The surface this binder covers lies mostly on the helices of a MarR family transcriptional regulator from Bacillales. It is a broad stretch of leucines, phenylalanines and other nonpolar side chains, interrupted by lysines and arginines. The binder is a 64-residue miniprotein with three helices. Every structure and binding effect described here is computed, and none is measured.

Target sequence: MLLLLNKQISSKFERCAGISASRLQLLCKLYQVEEISQTLLQKEVGIDGAAVTRHLKQLEATEMVTRRTKPEDNRVTLVSLTDYGRARIVIFKQERSQFVAQLLQSFDETQRNQLADMLQVMNSHISSMD

Starting binder sequence: MSPFTRFFKDIMSDAKKEAKENGGDEREYQLVAALRFLQFLARLDLFDDDDDDDEFLRRLRRSQ

Predicted starting complex, target first:
């Protein structure tokens, strides 16, 4: 949440990764489920409904997601990741993990734990400064 | 080059430039930038914590 409020880092991420933070939020939620209604998806990610509709149309156009009308109620749109979309998300997670592994490659497990501890302490101090 | 490598390099470069512009210590600016980068990376939640087996990232997410 706080990272999304930092427009500078979010803009840089979008430029480097080629995808906005809002679109990634939608993809993350879709990855966690087999299928979900568009209305519930909008509620769970907290993104404006018009923006969600625009993202889903673009993701559908690139075959990342599929949408279908619920058979019992044609006013309900159901959304799911395609097999292609799921594979792309897995690849992105693997790239993140590989980057972290490379970044920390000279540190052993003890050193990595110590670094995480120090960062946790620094984060708690920042939180108390509000 | 991975998008995360480009992202990290851009953040470190920007921190160096900010230190120069403000007359500050480059290492201190880069330390803060690295912290914000790691916090962003940890909060970039493509999956829940149980699906991610990178212990370092899991610990950072929990600290926020």
């Amino acid at each position: 949440m706080l990272l999304l409020l930092n427009k500078q880092i979010s803009s840089k991420f979008e430029r480097c990764a080629g995808i906005s933070a809002s679109r990634l939020q939608l993809l993350c939620k879709l990855y966690q489920v087999e299928e979900i209604s568009q209305t519930l998806l909008q509620k769970e990610v907290g993104i404006d409904g018009a923006a969600v509709t625009r993202h889903l149309k673009q993701l559908e156009a690139t075959e990342m997601v599929t949408r279908r009308t619920k058979p019992e109620d044609n006013r309900v749109t159901l959304v799911s990741l395609t097999d292609y979309g799921r594979a792309r998300i897995v690849i992105f997670k693997q790239e993140r993990s590989q980057f972290v592994a490379q970044l920390l490659q000279s540190f052993d497990e003890t050193q990595r734990n110590q670094l995480a501890d120090m960062l946790q302490v620094m984060n708690s101090h920042i939180s108390s400064m509000d | 080059m991975s998008p995360f490598t480009r992202f990290f390099k851009d953040i470190m470069s920007d921190a160096k430039k900010e230190a120069k512009e403000n007359g500050g210590d480059e290492r201190e600016y880069q330390l803060v930038a690295a912290l914000r980068f790691l916090q962003f990376l940890a909060r970039l939640d493509l999956f829940d914590d149980d699906d991610d087996d990178d212990e370092f990232l899991r610990r950072l997410r929990r600290s926020q």

At the outset, binder helix 1 lies against target F13, C16 and F99, helix 2 reaches target L119 and N123, the following loop meets target F92 and R96, and helix 3 covers target V100 and A116. Each replacement is made in the working design, the best binder so far.

With F47Y and F56Y, predicted binding is weaker. Binder F47, in the loop, rests on target Y31, I89 and K93, while binder F56, in helix 3, meets target L104, L115 and A116. Added hydroxyls may be costly in such largely nonpolar surroundings, but the design has no reliable pose and neither replacement is tested alone. Both are dropped.

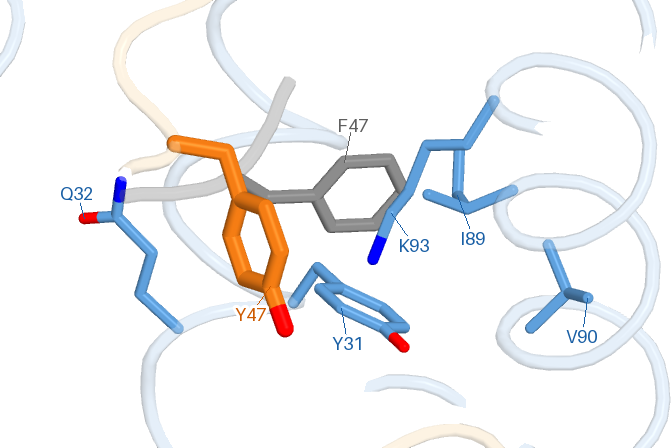
F47Y near target Y31, I89 and K93, with the old side chain gray, the new one orange and target residues blue. The close-ups each come from a single predicted structure, whose polar contacts are dashed; a bond that most other predictions lack is treated as absent in the text.

The loop replacement L46F is predicted to be damaging. The leucine sits against target L24 and F92, and the phenylalanine version cannot be placed with confidence. A rigid ring may fit this spot less well, so leucine stays.

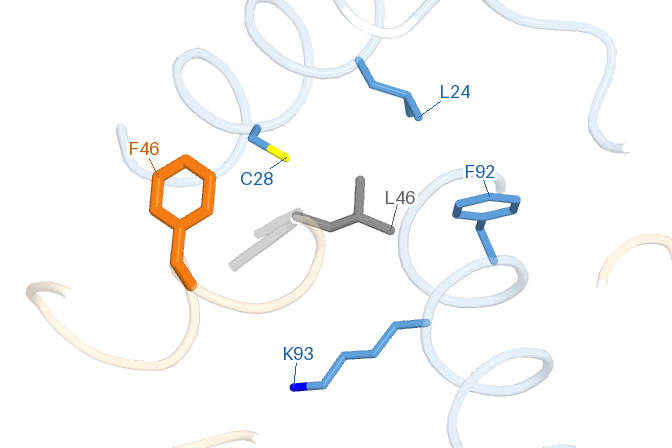
L46F laid onto the earlier design's pose, beside target L24, C28 and F92.

P3Y, at the start of helix 1, lowers predicted affinity and is set aside. The compact proline touches target A17. Tyrosine might need more room than is available, though no dependable pose supports that reading.

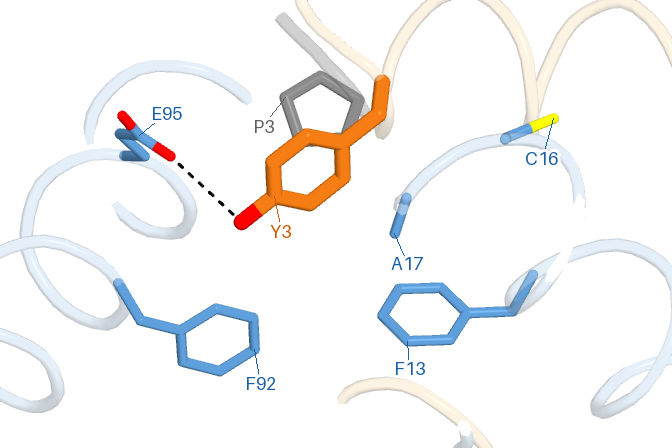
P3Y with target C16, A17 and F92.

Computed binding goes down with F7Q. In helix 1, the phenylalanine contacts target I9, K12, F13 and C16. The new binding geometry is uncertain, but a polar amide plausibly suits this mostly oily patch poorly. The starting binder remains the working design.

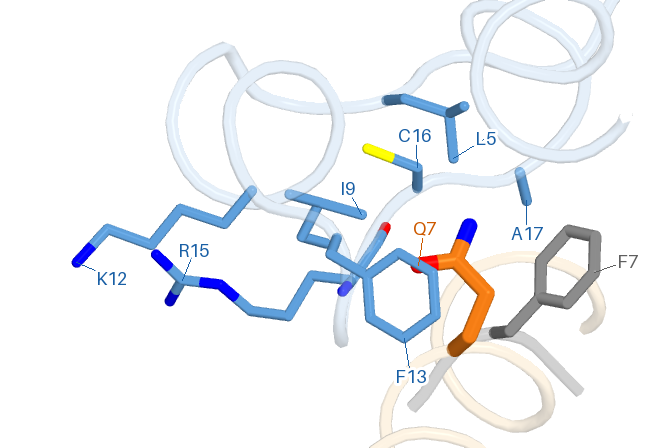
F7Q among target I9, K12, F13 and C16.

D52P is predicted to be advantageous. The aspartate, at the beginning of helix 3, forms a salt bridge with target R96, whereas proline makes no lasting target contact. Elsewhere, the backbone of binder L41 gains a hydrogen bond to that arginine, and binder D54 pairs with target K93, although binder R59 loses a hydrogen bond to target N113. Proline restricts the backbone and often suits the start of a helix, so it may help by positioning its neighbours. It is carried forward.

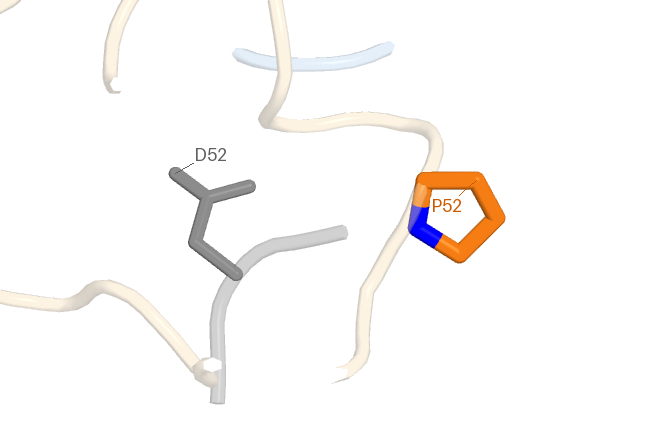
D52P, with the old binder laid onto the new pose.

Predicted binding is stronger with L44F in the loop. In the working design, the leucine touches target L24 and F92. Phenylalanine keeps both, preserves a backbone hydrogen bond to target R96, and also reaches target A21, Q25 and C28. Filling this pocket more completely appears to outweigh some lost helix 1 contacts, and F44 joins the working design.

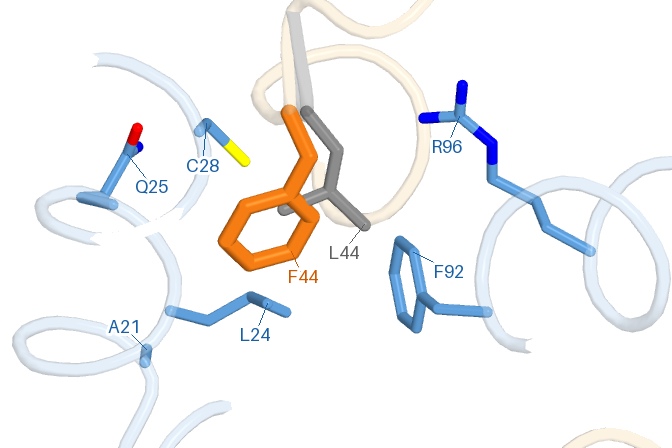
L44F with target A21, L24, Q25, C28 and F92.

E18D leaves computed binding about the same. This helix 1 glutamate only grazes target M1, and the shorter aspartate only grazes target Q8, so little seems to be at stake. Glutamate is retained.

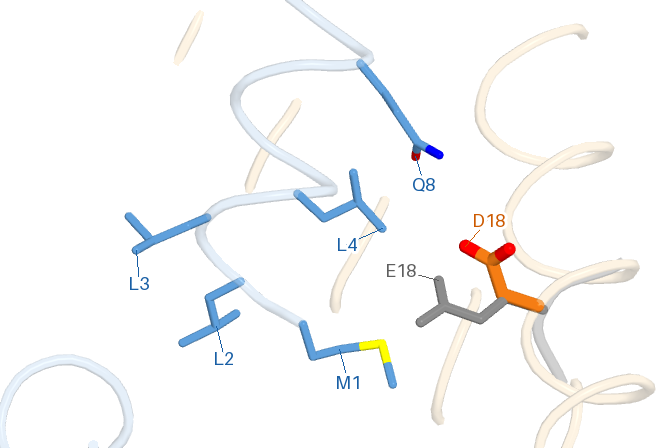
E18D near target M1, L3 and Q8.

With F7A, predicted affinity is higher. Alanine gives up the ring's contacts with target I9 and K12, keeps target F13 and picks up target C16. Binder P3 now meets target C16 and A17, and binder F4 meets target F13. A small nonpolar side chain may let helix 1 settle closer, which the longer, polar glutamine would not do. Alanine is adopted.

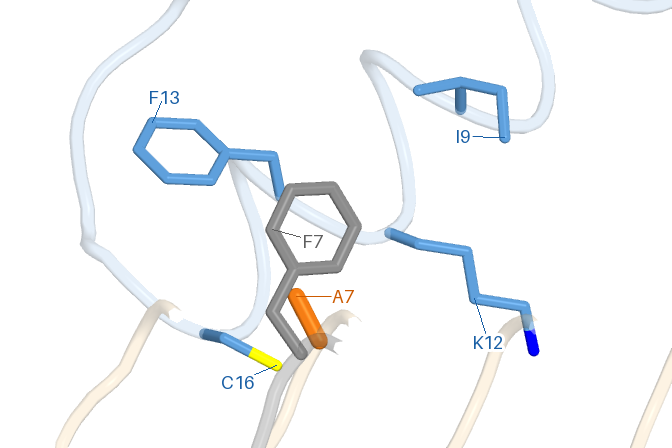
F7A facing target I9, K12, F13 and C16.

A design combining F8M, V32A, F37W and L41G has far weaker predicted binding and is discarded. Binder F8, F37 and L41 all converge on target F99, while binder V32 touches target I126. No trustworthy pose emerges. Disturbing this nonpolar cluster and putting flexible glycine into helix 2 are both plausible costs, but their shares cannot be separated.

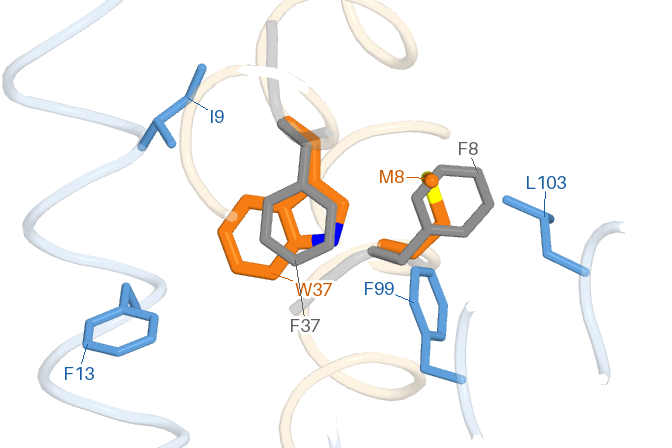
F37W and F8M with target I9, F13, F99 and L103.

Computed binding goes up when L41I and E55R are made together. In helix 2, isoleucine keeps leucine's packing against target R96 and F99 and its backbone hydrogen bond to that arginine. In helix 3, the glutamate brushes target N113, and its replacement finds no steady partner. Other contacts shift both ways, with gains including a backbone hydrogen bond from binder L46 to target R96 and a salt bridge from binder R36 to target D130. The local contacts do not explain the improvement, and both replacements go forward.

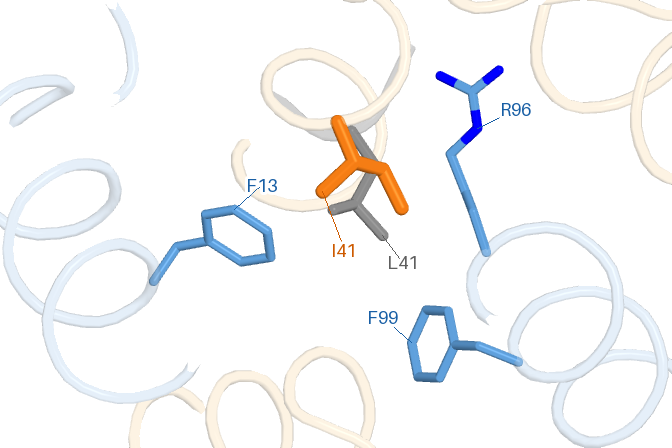
L41I beside target F13, R96 and F99.

D10E, in helix 1, is predicted to be tolerated, with no clear gain. Aspartate forms salt bridges with target K12 and R15, while glutamate holds only the latter. Keeping a negative charge near this basic pair may be enough. The working design is unchanged.

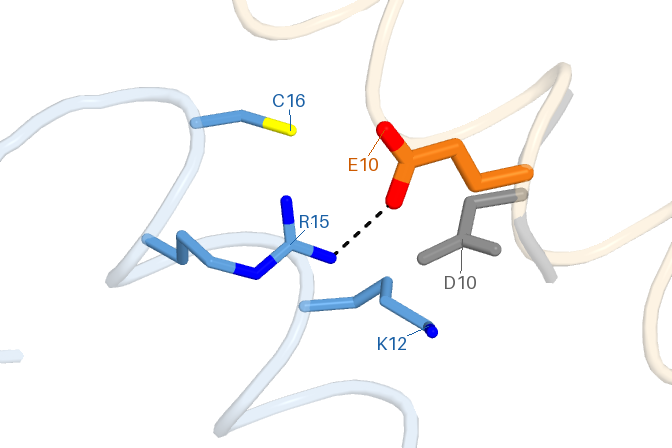
D10E with target K12 and R15.

Pairing E18A with F44L sends computed binding sharply down. Alanine all but loses the glutamate's contact with target L3. Leucine retains target L24 and the backbone bond to target R96, but lets go of target A21, Q25, C28 and F92. Since L44F alone improves the prediction, the underfilled pocket is the likelier cause. Neither replacement is kept.

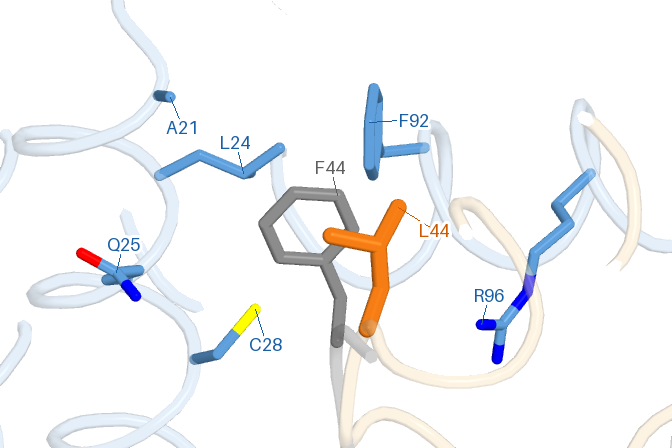
F44L among target A21, L24, Q25, C28 and F92.

Predicted affinity hardly moves with L35F in helix 2. Both side chains lie against target L119, M122 and N123, so the ring reaches nothing new, and neighbouring binder L31, V32 and R36 lose contacts. Leucine stays.

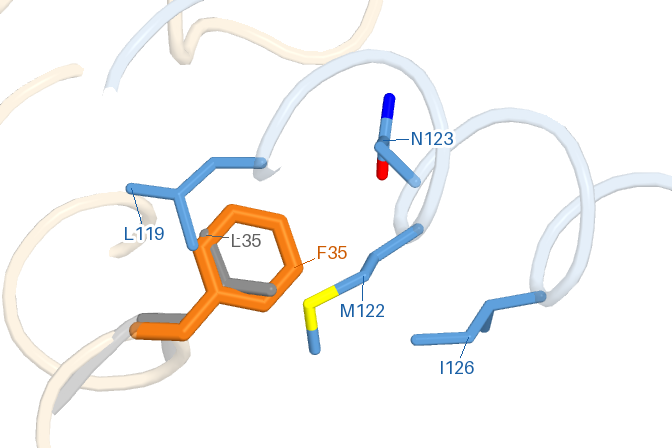
L35F against target L119, M122 and N123.

Together, P3E, F4L, A7W and I41W are predicted to be severely damaging. Glutamate largely loses proline's hold on target C16 and A17. Leucine at binder position 4 keeps target R96 and F99 but loses F13, F92 and E95. Both tryptophans contact target F13, with the one at binder position 41 leaving target F99. Lost aromatic packing and renewed bulk at position 7 could each unseat helix 1, and the whole set is rejected.

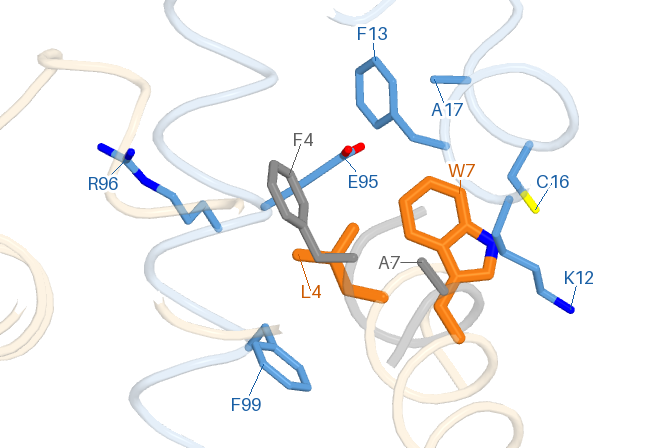
F4L and A7W with target F13, C16, R96 and F99.

The combination of D10E, E18A, F44L and L46F gives lower predicted affinity and is not kept. Binder E10 pairs with target K12 alone, binder A18 leaves target L3, and binder L44 again loses most of the pocket. Binder F46 covers the same residues as leucine but lacks its backbone bond to target R96. The pocket is again a suspect, though the contacts do not clearly explain why this drop is smaller than with just E18A and F44L.

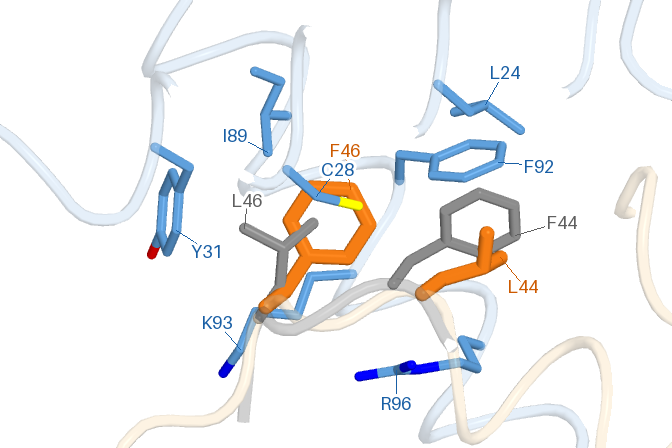
L46F and F44L near target L24, C28, Y31, F92 and R96.

With D10E, Q39L, D53A and S63A, predicted binding is stronger. Binder E10 keeps both salt bridges and adds packing against target K12. In helix 2, leucine trades glutamine's hydrogen bond to target N123 for packing on the same residue. In helix 3, binder A53 stays on target V100 and gains S97, giving up target A101 and a salt bridge to R112. Binder position 63 has no stable contact before or after. Closer nonpolar packing may help, but no single replacement can take the credit, and all four enter the working design.

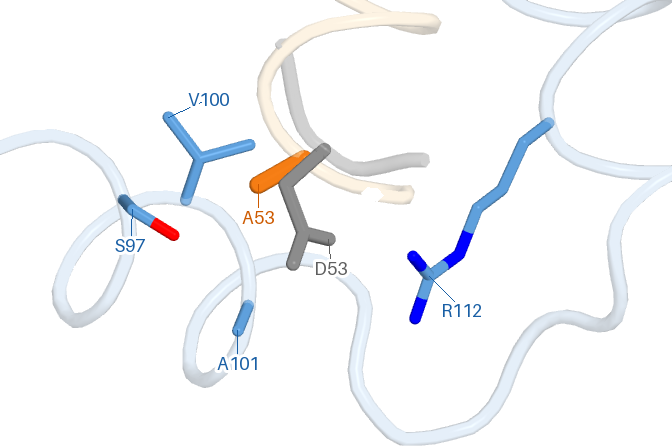
D53A with target S97, V100, A101 and R112.

V32I makes little difference to computed binding. This helix 2 valine touches target L2 and I126, while isoleucine touches only the latter. The extra carbon offers no evident benefit, so valine remains.

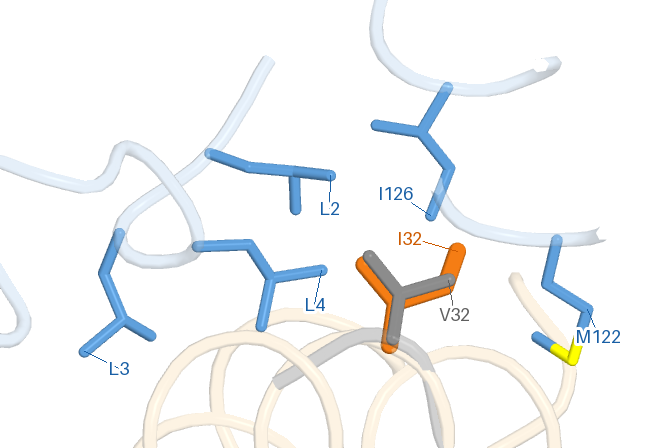
V32I near target L2, M122 and I126.

E18F is predicted to be neutral. The ring keeps glutamate's contact with target L3 but cannot make its hydrogen bond to the backbone of target L4, while binder R36 regains a salt bridge to target D130. Together with E18D, this suggests a permissive position, and glutamate is left in place.

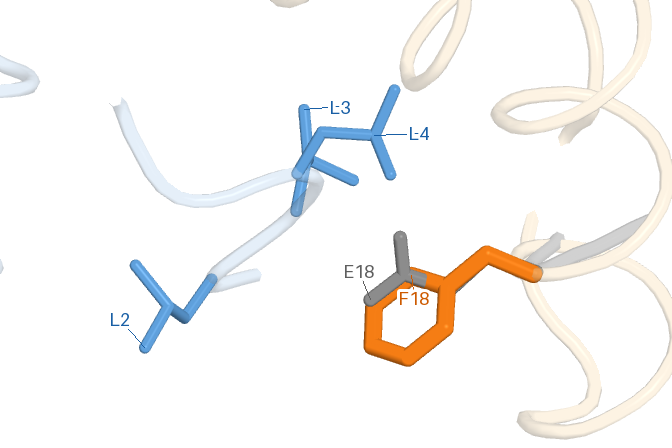
E18F beside target L2, L3 and L4.

Computed binding goes down for the design carrying Y29F, R36S, F44W and P52E. Binder position 29 loses a glancing contact with target M1. Serine touches target L5, in place of arginine's packing on target I9 and hydrogen bond to the target L4 backbone. Tryptophan keeps the pocket contacts and adds target F13, and glutamate gains a salt bridge to target R112. These additions may not repay the loss of arginine's reach or proline's rigidity, although the effects are entangled. None is adopted.

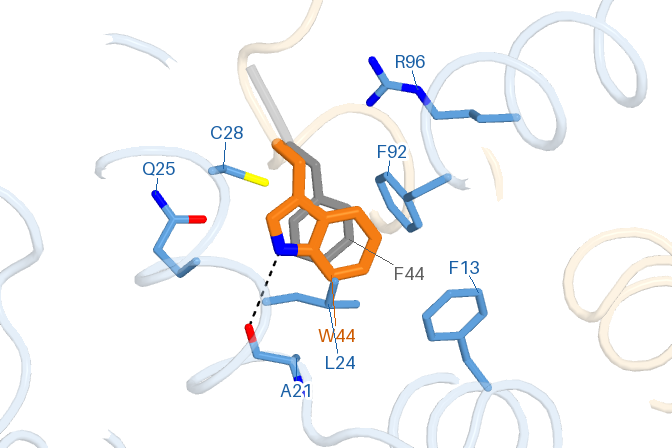
F44W among target F13, A21, L24, C28 and F92.

The best design overall carries F7A, D10E, Q39L, L41I, L44F, D52P, D53A, E55R and S63A. Its predicted binding is far stronger than that of the starting binder, and its interface is modelled with confidence.

Final binder sequence: MSPFTRAFKEIMSDAKKEAKENGGDEREYQLVAALRFLLFIARFDLFDDDDPADRFLRRLRRAQ

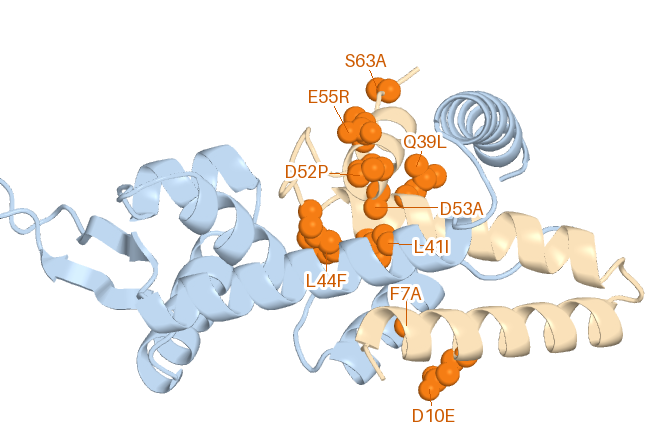
The final complex, with the target pale blue, the binder pale orange and side chains that differ from the start shown as orange spheres.

For this target, the predictions favor a broad nonpolar face with side chains sized to each site. Binder F4, F8, F37, F40 and I41 cover the region around target F13 and F99, while binder L35, F56, L57 and L60 extend the packing from target V100 to N123. The clearest individual preferences are phenylalanine at binder position 44, in the pocket by target L24 and C28, small nonpolar alanine at position 7, and proline at position 52, which probably acts through backbone shape.

Around that core, the favored design offers backbone hydrogen bonds to target R96 from binder positions 41, 44 and 46, acidic side chains at positions 10 and 14 for the basic patch of target K12 and R15, and arginines at 55 and 59 for target E109 and D117. Binder positions 18, 32 and 35 accept the single replacements tried without predicted gain. The predictions argue against tyrosine at binder position 3, glutamine at 7, leucine at 44 and phenylalanine at 46, and, on the less specific evidence of combined replacements, against adding hydroxyls at 47 and 56 or reshaping several core side chains at once.